Mutational series of a minibinder against a high-affinity nitrate transporter

The binder covers a surface of the Asteraceae high-affinity nitrate transporter made up of strand residues, a small helical patch and several loops, one of them rich in glutamate. The binder has 80 residues and meets this surface with two helices. All structures and binding outcomes here are computed, not measured.

Target sequence: METHPSLLLLLVLSCFATASYAHNVHLSALNQSLIVSTSTTPGEVLKAGVDQVNISWSYNQSFPAGTDTNYTTVEVKLCYAPVSQAGRDDRKTDDALDNDKTCPFDITEAPYKRSNNSFVWTVPQDTPTATYFVRIFAIYNKHEKGYGQSTDALKTTSLFQVDGIVSEEKEVSAALPAFGGSFGYGYAWLLMLFLVYI

Starting binder: SLQALKEQLLSIKNHKKMVAKEKAQYQQLAERLRNQGRPPTPKQQKLIARYEQEQKSDAAELQAIQKVEQELERQIAAAQ

Modelled complex:
Amino acid sequence: METHPSLLLLLVLSCFATASYAHNVHLSALNQSLIVSTSTTPGEVLKAGVDQVNISWSYNQSFPAGTDTNYTTVEVKLCYAPVSQAGRDDRKTDDALDNDKTCPFDITEAPYKRSNNSFVWTVPQDTPTATYFVRIFAIYNKHEKGYGQSTDALKTTSLFQVDGIVSEEKEVSAALPAFGGSFGYGYAWLLMLFLVYI
Amino acid sequence: SLQALKEQLLSIKNHKKMVAKEKAQYQQLAERLRNQGRPPTPKQQKLIARYEQEQKSDAAELQAIQKVEQELERQIAAAQ
Repeated sequence: METHPSLLLLLVLSCFATASYAHNVHLSALNQSLIVSTSTTPGEVLKAGVDQVNISWSYNQSFPAGTDTNYTTVEVKLCYAPVSQAGRDDRKTDDALDNDKTCPFDITEAPYKRSNNSFVWTVPQDTPTATYFVRIFAIYNKHEKGYGQSTDALKTTSLFQVDGIVSEEKEVSAALPAFGGSFGYGYAWLLMLFLVYI
Repeated sequence: SLQALKEQLLSIKNHKKMVAKEKAQYQQLAERLRNQGRPPTPKQQKLIARYEQEQKSDAAELQAIQKVEQELERQIAAAQ
């Protein structure tokens, strides 16, 4: 009986490739097992770098008691409302979370608890001018298993606005050699360089 | 509810003001470089292109805001 090393290697590589493709979680497949709220009020405009939001979350008691048994952590994310996604392909919603650009900003990560969760969030200075909501993912073994969000399914209620800082930029790439001072806008300037060349 | 619709309308009007302000700021930044009394350097040309792209994105967002504003006004009128 002959063993072919290249056949064994192909089987191993196929298993790894298949496992990689199986990790793309779809939002529509997740339970909305968390209830999320923010302290924001209608008409309030938050100043980037200055204002704070109290974010609260808990287990959605309408789900069976065993639903959250394996939740270990939560990831709290800042998300664009649909009105702020118009004309901006870099913010586009995709049900496949690996391709989804709705929630590009991390607010915090915390151990999972069923209730009595809050986080006082200071709006980062580099937060773009937009209308937002908060989404929280419940994580097990590095995979999203459930979520909640501060807005409804159509993303029309409990939205809040951020007034971002537009700075006059003499040196767009201060983190790159040779061109001047840094401005607290890390991810945003990479996106701007991309848009300039497209 | 009617009250919830009115609160959403206030929120969208505030967002419209913020995006219009941002668009005007990028317009001023681009105009400052174009009107400096000499041709823009290659680096300044890249900044102008970036500012003009931000204006274009803001203009598209303002159009989307206007559609949402009009729909909310229609729903409020229907609920009265």

Binder helix 1 runs from target P42, across target strand residues T131, Q161 and D163, to target V166 and E168. Helix 2 meets target V83, S84, R88 and E169. Mutations are always in the binder, and target residues are marked as such. The starting design is the first running best.

Step 1. Predicted affinity after S11Q+Y26T stands far below that of the running best. Beforehand, S11 hydrogen-bonds to target Q161 and Y26 rests against target V166. The variant cannot be placed reliably, and either the longer glutamine or the loss of the aromatic ring could be responsible.

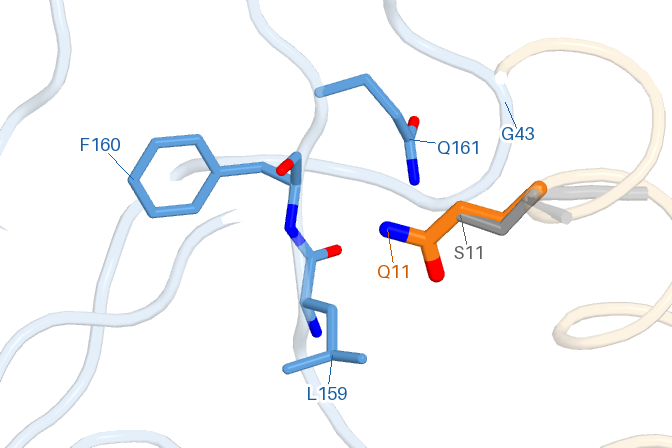
S11Q overlaid on the earlier pose, with the old side chain gray, the new one orange and target G43, L159, F160 and Q161 blue. In every panel, a dashed line is a polar contact in that particular model; some don't hold up in repeat predictions, and the text doesn't count them.

Step 2. Mutant R50F preserves predicted binding. R50, on helix 2, only grazes target E169, and phenylalanine finds no lasting partner, so little seems to be lost or gained. The mutation is not kept.

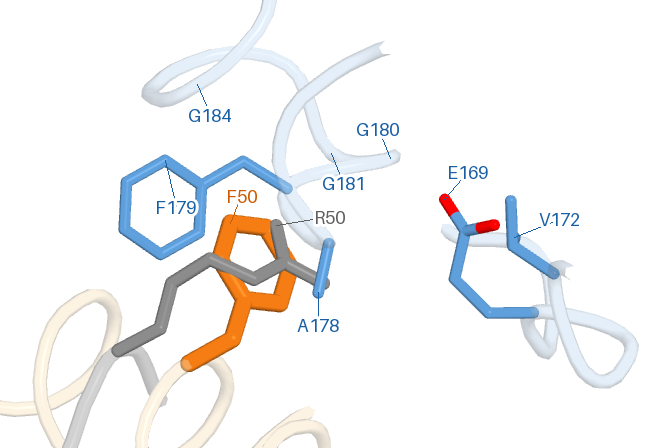
R50F, with target residues including E169, V172 and F179.

Step 3. Computed binding strength for the R50Y variant seems level with the running best. Tyrosine exchanges a marginal contact with target E169 for an equally marginal one with target S167. Neither aromatic ring offers an advantage, and the starting design stays.

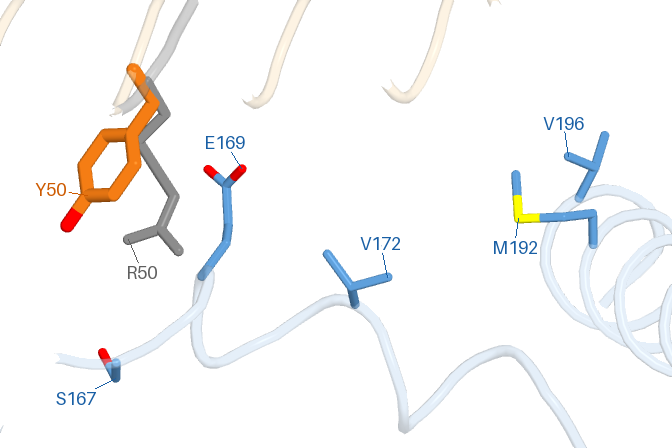
R50Y, with target residues including S167, E169 and V172.

Step 4. Modelled affinity after M18V+R50K stands far above that of the running best. On helix 1, M18 lies against target V45, Q161, V162 and D163, whereas the compact valine touches target T129 and D163. K50 forms a salt bridge with target E169, and the S11 hydrogen bond moves from target Q161 to the backbone of target G43. The charge pair, a better fit of valine, or both may account for the gain. Both mutations are carried forward.

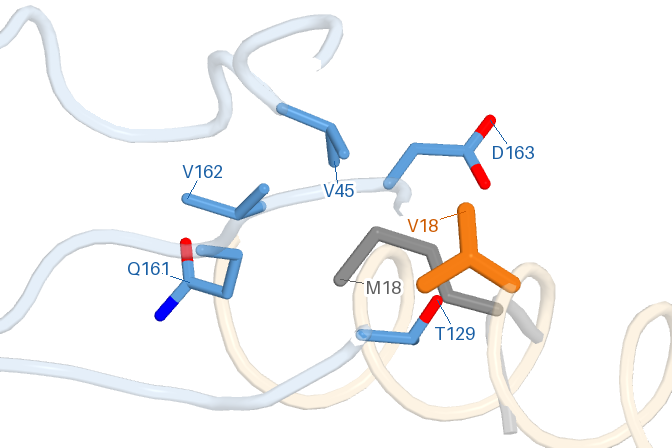
M18V, with target V45, T129, Q161, V162 and D163.

Step 5. Mutant E7L shows diminished predicted binding. Glutamate and leucine at this helix 1 position both sit against target P42, so the contacts do not explain the decline.

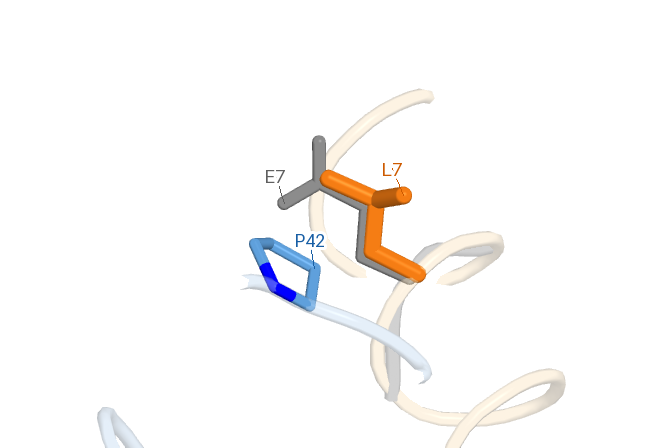
E7L beside target P42, with the old binder overlaid on the new pose.

Step 6. Computed binding strength for the E7I variant seems lower than for the running best. Isoleucine also touches target P42, and binder N14 gains a contact with target V45. Two unfavorable hydrophobic replacements suggest a preference for a polar or charged side chain, and E7 stays.

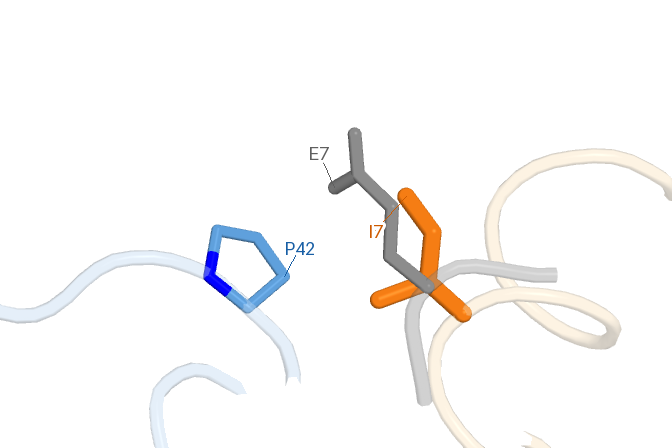
E7I beside target P42.

Step 7. Expected affinity after S11E+Q25Y falls far below that of the running best. There, S11 bonds to the backbone of target G43 and Q25 lies against target V166, but the variant has no dependable bound arrangement. As in step 1, position 11 is enlarged, although the second mutation prevents assigning the loss to it.

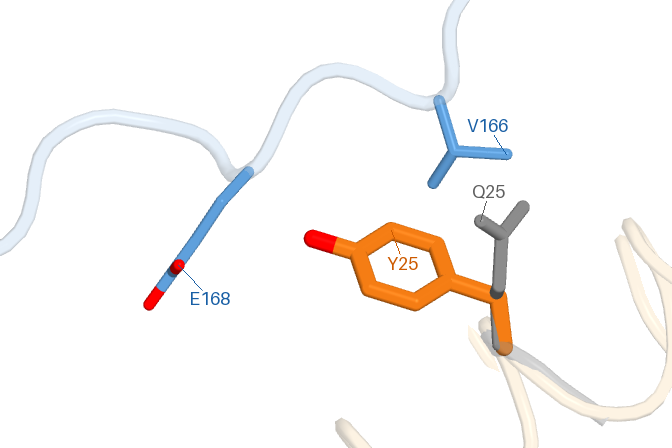
Q25Y overlaid on the earlier pose, with target V166 and E168.

Step 8. Mutant H15N+K50E shows greatly diminished predicted binding. H15, on helix 1, contacts target A130, T131 and Q161 and hydrogen-bonds to that threonine, while K50 pairs with target E169. The variant's placement is uncertain. Glutamate at position 50 could repel the acidic loop, but the two mutations are not separated.

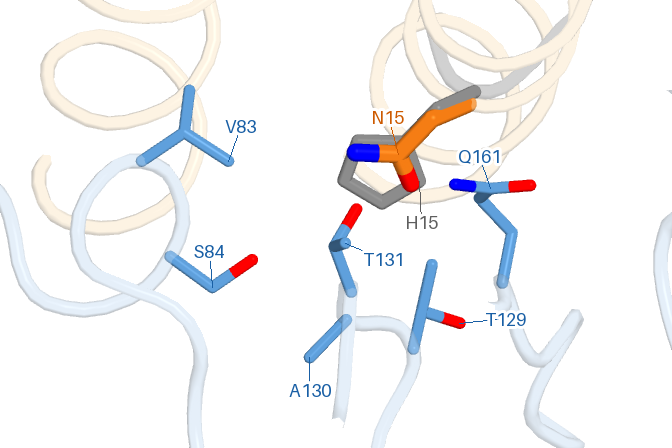
H15N overlaid on the earlier pose, with target residues including A130, T131 and Q161.

Step 9. Modelled binding strength for the Q8N variant seems level with the running best. Q8, on helix 1, brushes target T156 and T157, and the shorter amide brushes only the former. The position appears peripheral, and Q8 is retained.

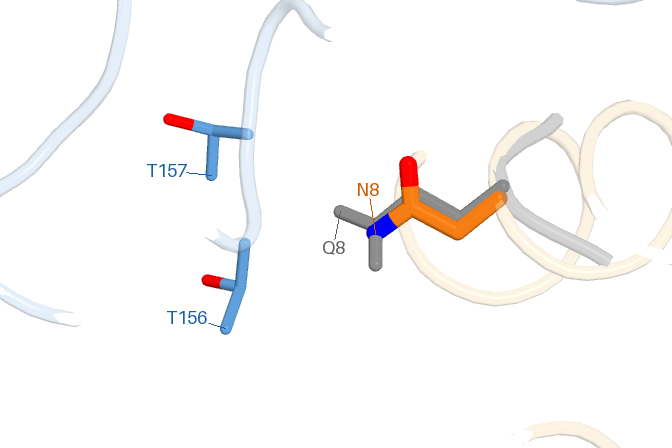
Q8N, with target T156 and T157.

Step 10. Predicted affinity after V68S stands far below that of the running best. V68, on helix 2, makes only slight contact with target V83, yet the serine variant yields no reliable complex. That contact hardly explains the loss. A small polar residue might instead weaken the packing of the binder's own helices.

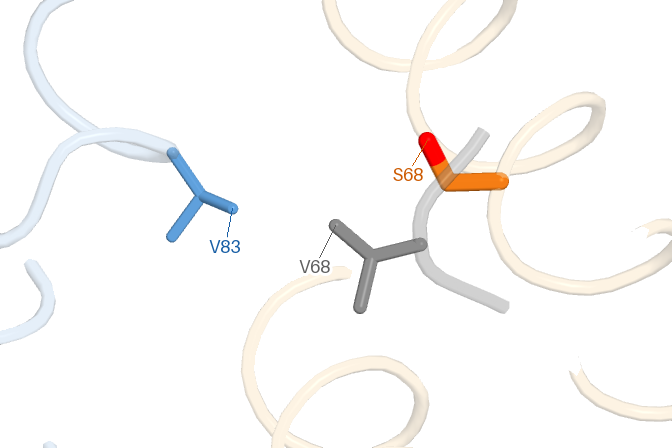
V68S beside target V83.

Step 11. Mutant H15E shows sharply diminished computed binding. Glutamate replaces the ring that lies against target A130, T131 and Q161, and no trustworthy placement results. A plausible cause is the cost of shielding a negative charge from water among these uncharged residues.

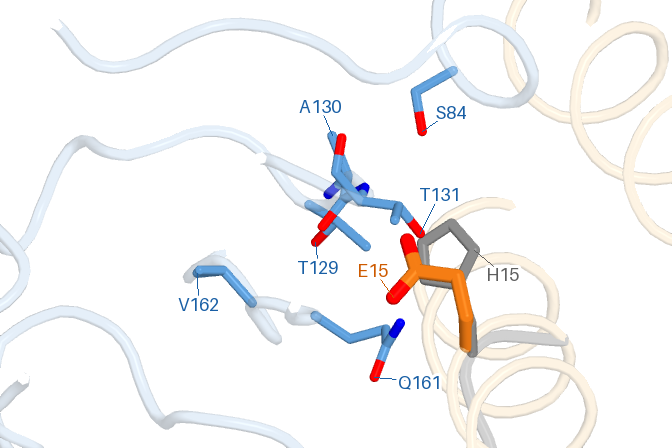
H15E overlaid on the earlier pose, with target residues including A130, T131 and Q161.

Step 12. Predicted binding strength for the S57Y variant seems higher than for the running best. Both side chains contact target R88 from helix 2, but an aromatic ring offers arginine a broader surface and possibly a cation–π interaction. This may outweigh the loss of the salt bridges from binder D58 and E61 to the same arginine. S57Y is carried forward.

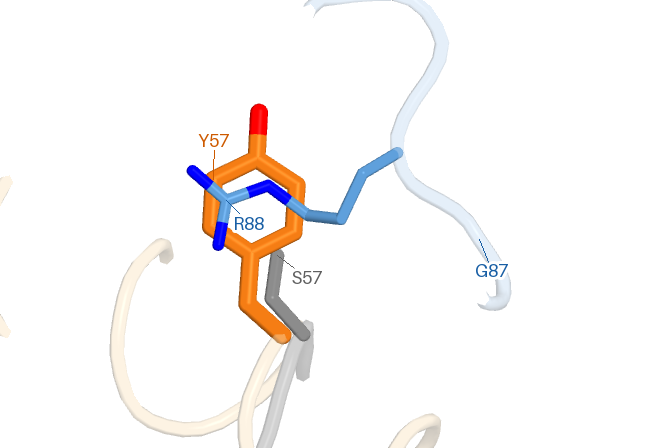
S57Y, with target G87 and R88.

Step 13. Modelled affinity after S11Y lies far below that of the running best. Tyrosine gives up serine's hydrogen bond to the backbone of target G43 and leans on target L159 and Q161. This single mutation, consistent with steps 1 and 7, suggests that the site suits a small hydrogen-bonding side chain.

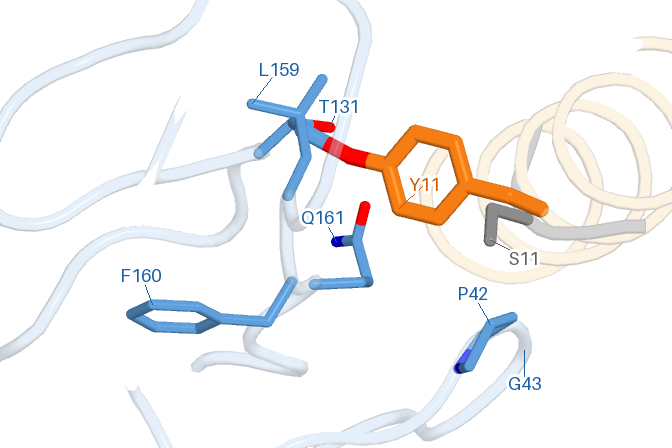
S11Y, with target residues including G43, L159 and Q161.

Step 14. Mutant E22H leaves predicted binding about the same. E22, on helix 1, hydrogen-bonds to target T129 and touches both it and target V166. Histidine keeps only the packing against the threonine, while binder E61 gains a contact with target V83. The hydrogen bond appears dispensable, but the mutation is not adopted.

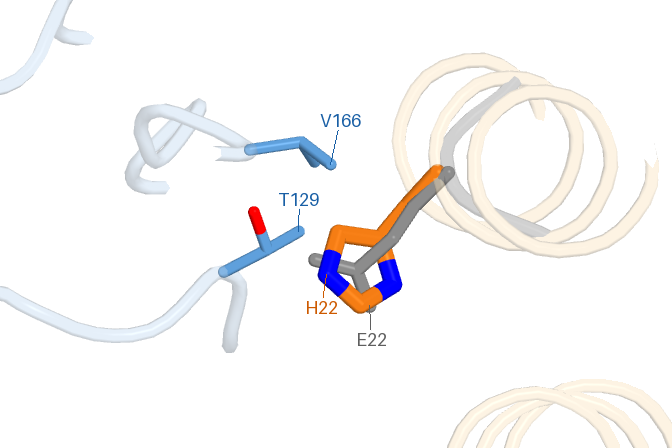
E22H beside target T129 and V166, with the old binder overlaid on the new pose.

Step 15. Computed binding strength for the Y57W variant seems level with the running best. Tryptophan rests on target R88 as tyrosine does, which suggests that either aromatic face serves. Y57 stays.

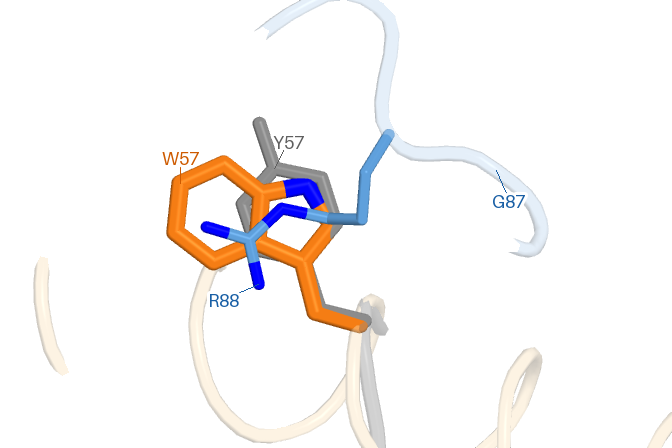
Y57W, with target G87 and R88.

Step 16. Predicted affinity after H15A stands above that of the running best. Alanine keeps the contact with target Q161 but loses those with target A130 and T131, including the hydrogen bond. Binder S11 switches from target G43 to target Q161, bonding through both side chain and backbone, and binder Q8 settles against target T156. A small, uncharged, helix-favoring residue may let helix 1 seat better, which the glutamate and asparagine tried earlier would not be expected to do. H15A is carried forward.

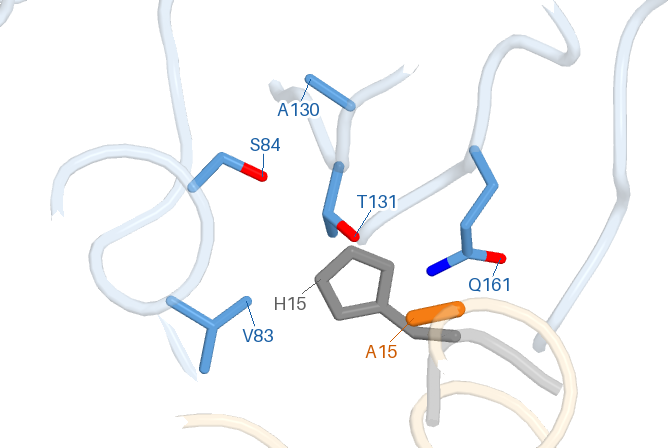
H15A, with target V83, S84, A130, T131 and Q161.

Step 17. Mutant R32A+K43S preserves modelled binding. On helix 1, the R32 salt bridge to target E168 gives way to glancing contacts with target V172, A175 and L176. On helix 2, S43 grazes target E171, whereas K43 has no stable partner. Binder Y51 also loses its hydrogen bond to the backbone of target E169. These polar contacts seem to add little on balance, and the running best is unchanged.

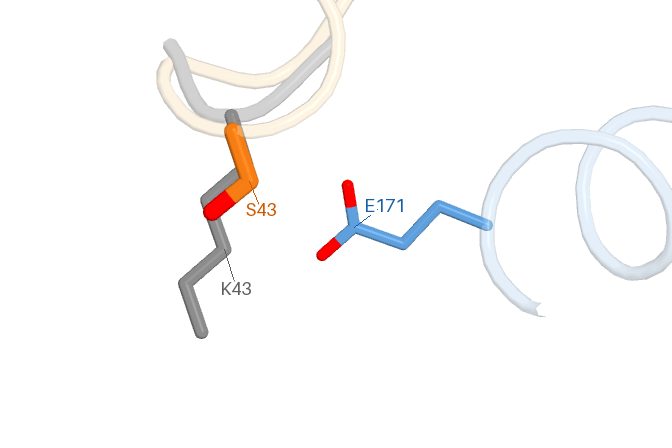
K43S beside target E171, with the old binder overlaid on the new pose.

Step 18. Expected binding strength for the E61G variant seems level with the running best. E61, on helix 2, contacts target V83 and S84 and hydrogen-bonds to the serine, whereas glycine scarcely reaches the valine. Binder S11 returns from target Q161 to target G43, and binder I12 leaves target V83. The contacts do not explain why these losses are tolerated, and E61 is retained.

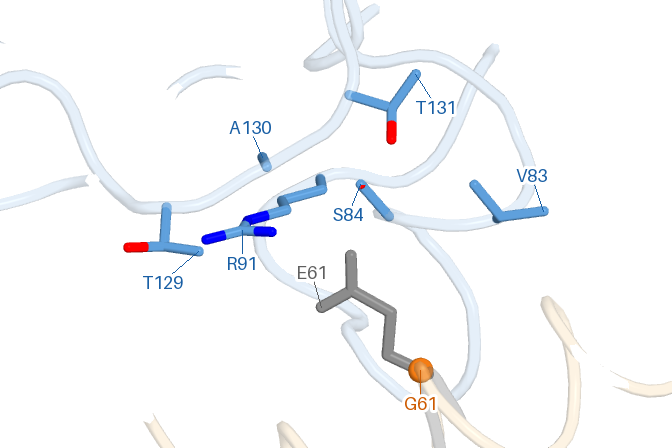
E61G, with target residues including V83, S84 and R91.

The best design overall is that of step 16, H15A+M18V+R50K+S57Y. Its predicted binding is far stronger than that of the start, and its interface is modelled with confidence.

Final binder: SLQALKEQLLSIKNAKKVVAKEKAQYQQLAERLRNQGRPPTPKQQKLIAKYEQEQKYDAAELQAIQKVEQELERQIAAAQ

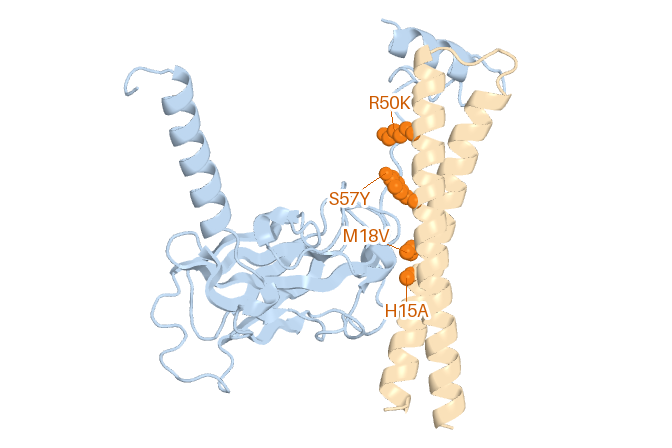
The whole final complex, with the target pale blue, the binder pale orange and side chains that differ from the start as orange spheres.

The predictions favor compact side chains where helix 1 crosses the strands around target Q161: a hydrogen-bonding serine at position 11, alanine at 15 and valine at 18. On helix 2 they favor an aromatic ring at 57 against target R88 and lysine at 50 opposite target E169, although V18 and K50 are supported only as a pair. Binder K21 pairs with target D163 and binder I65 covers target V83, but neither is tested by mutation.

Positions 8, 22, 32, 43 and 61 tolerate the replacements tried. The predictions disfavor a bulky side chain at 11, a negative charge at 15, leucine or isoleucine in place of glutamate at 7, and serine in place of the hydrophobic valine at 68.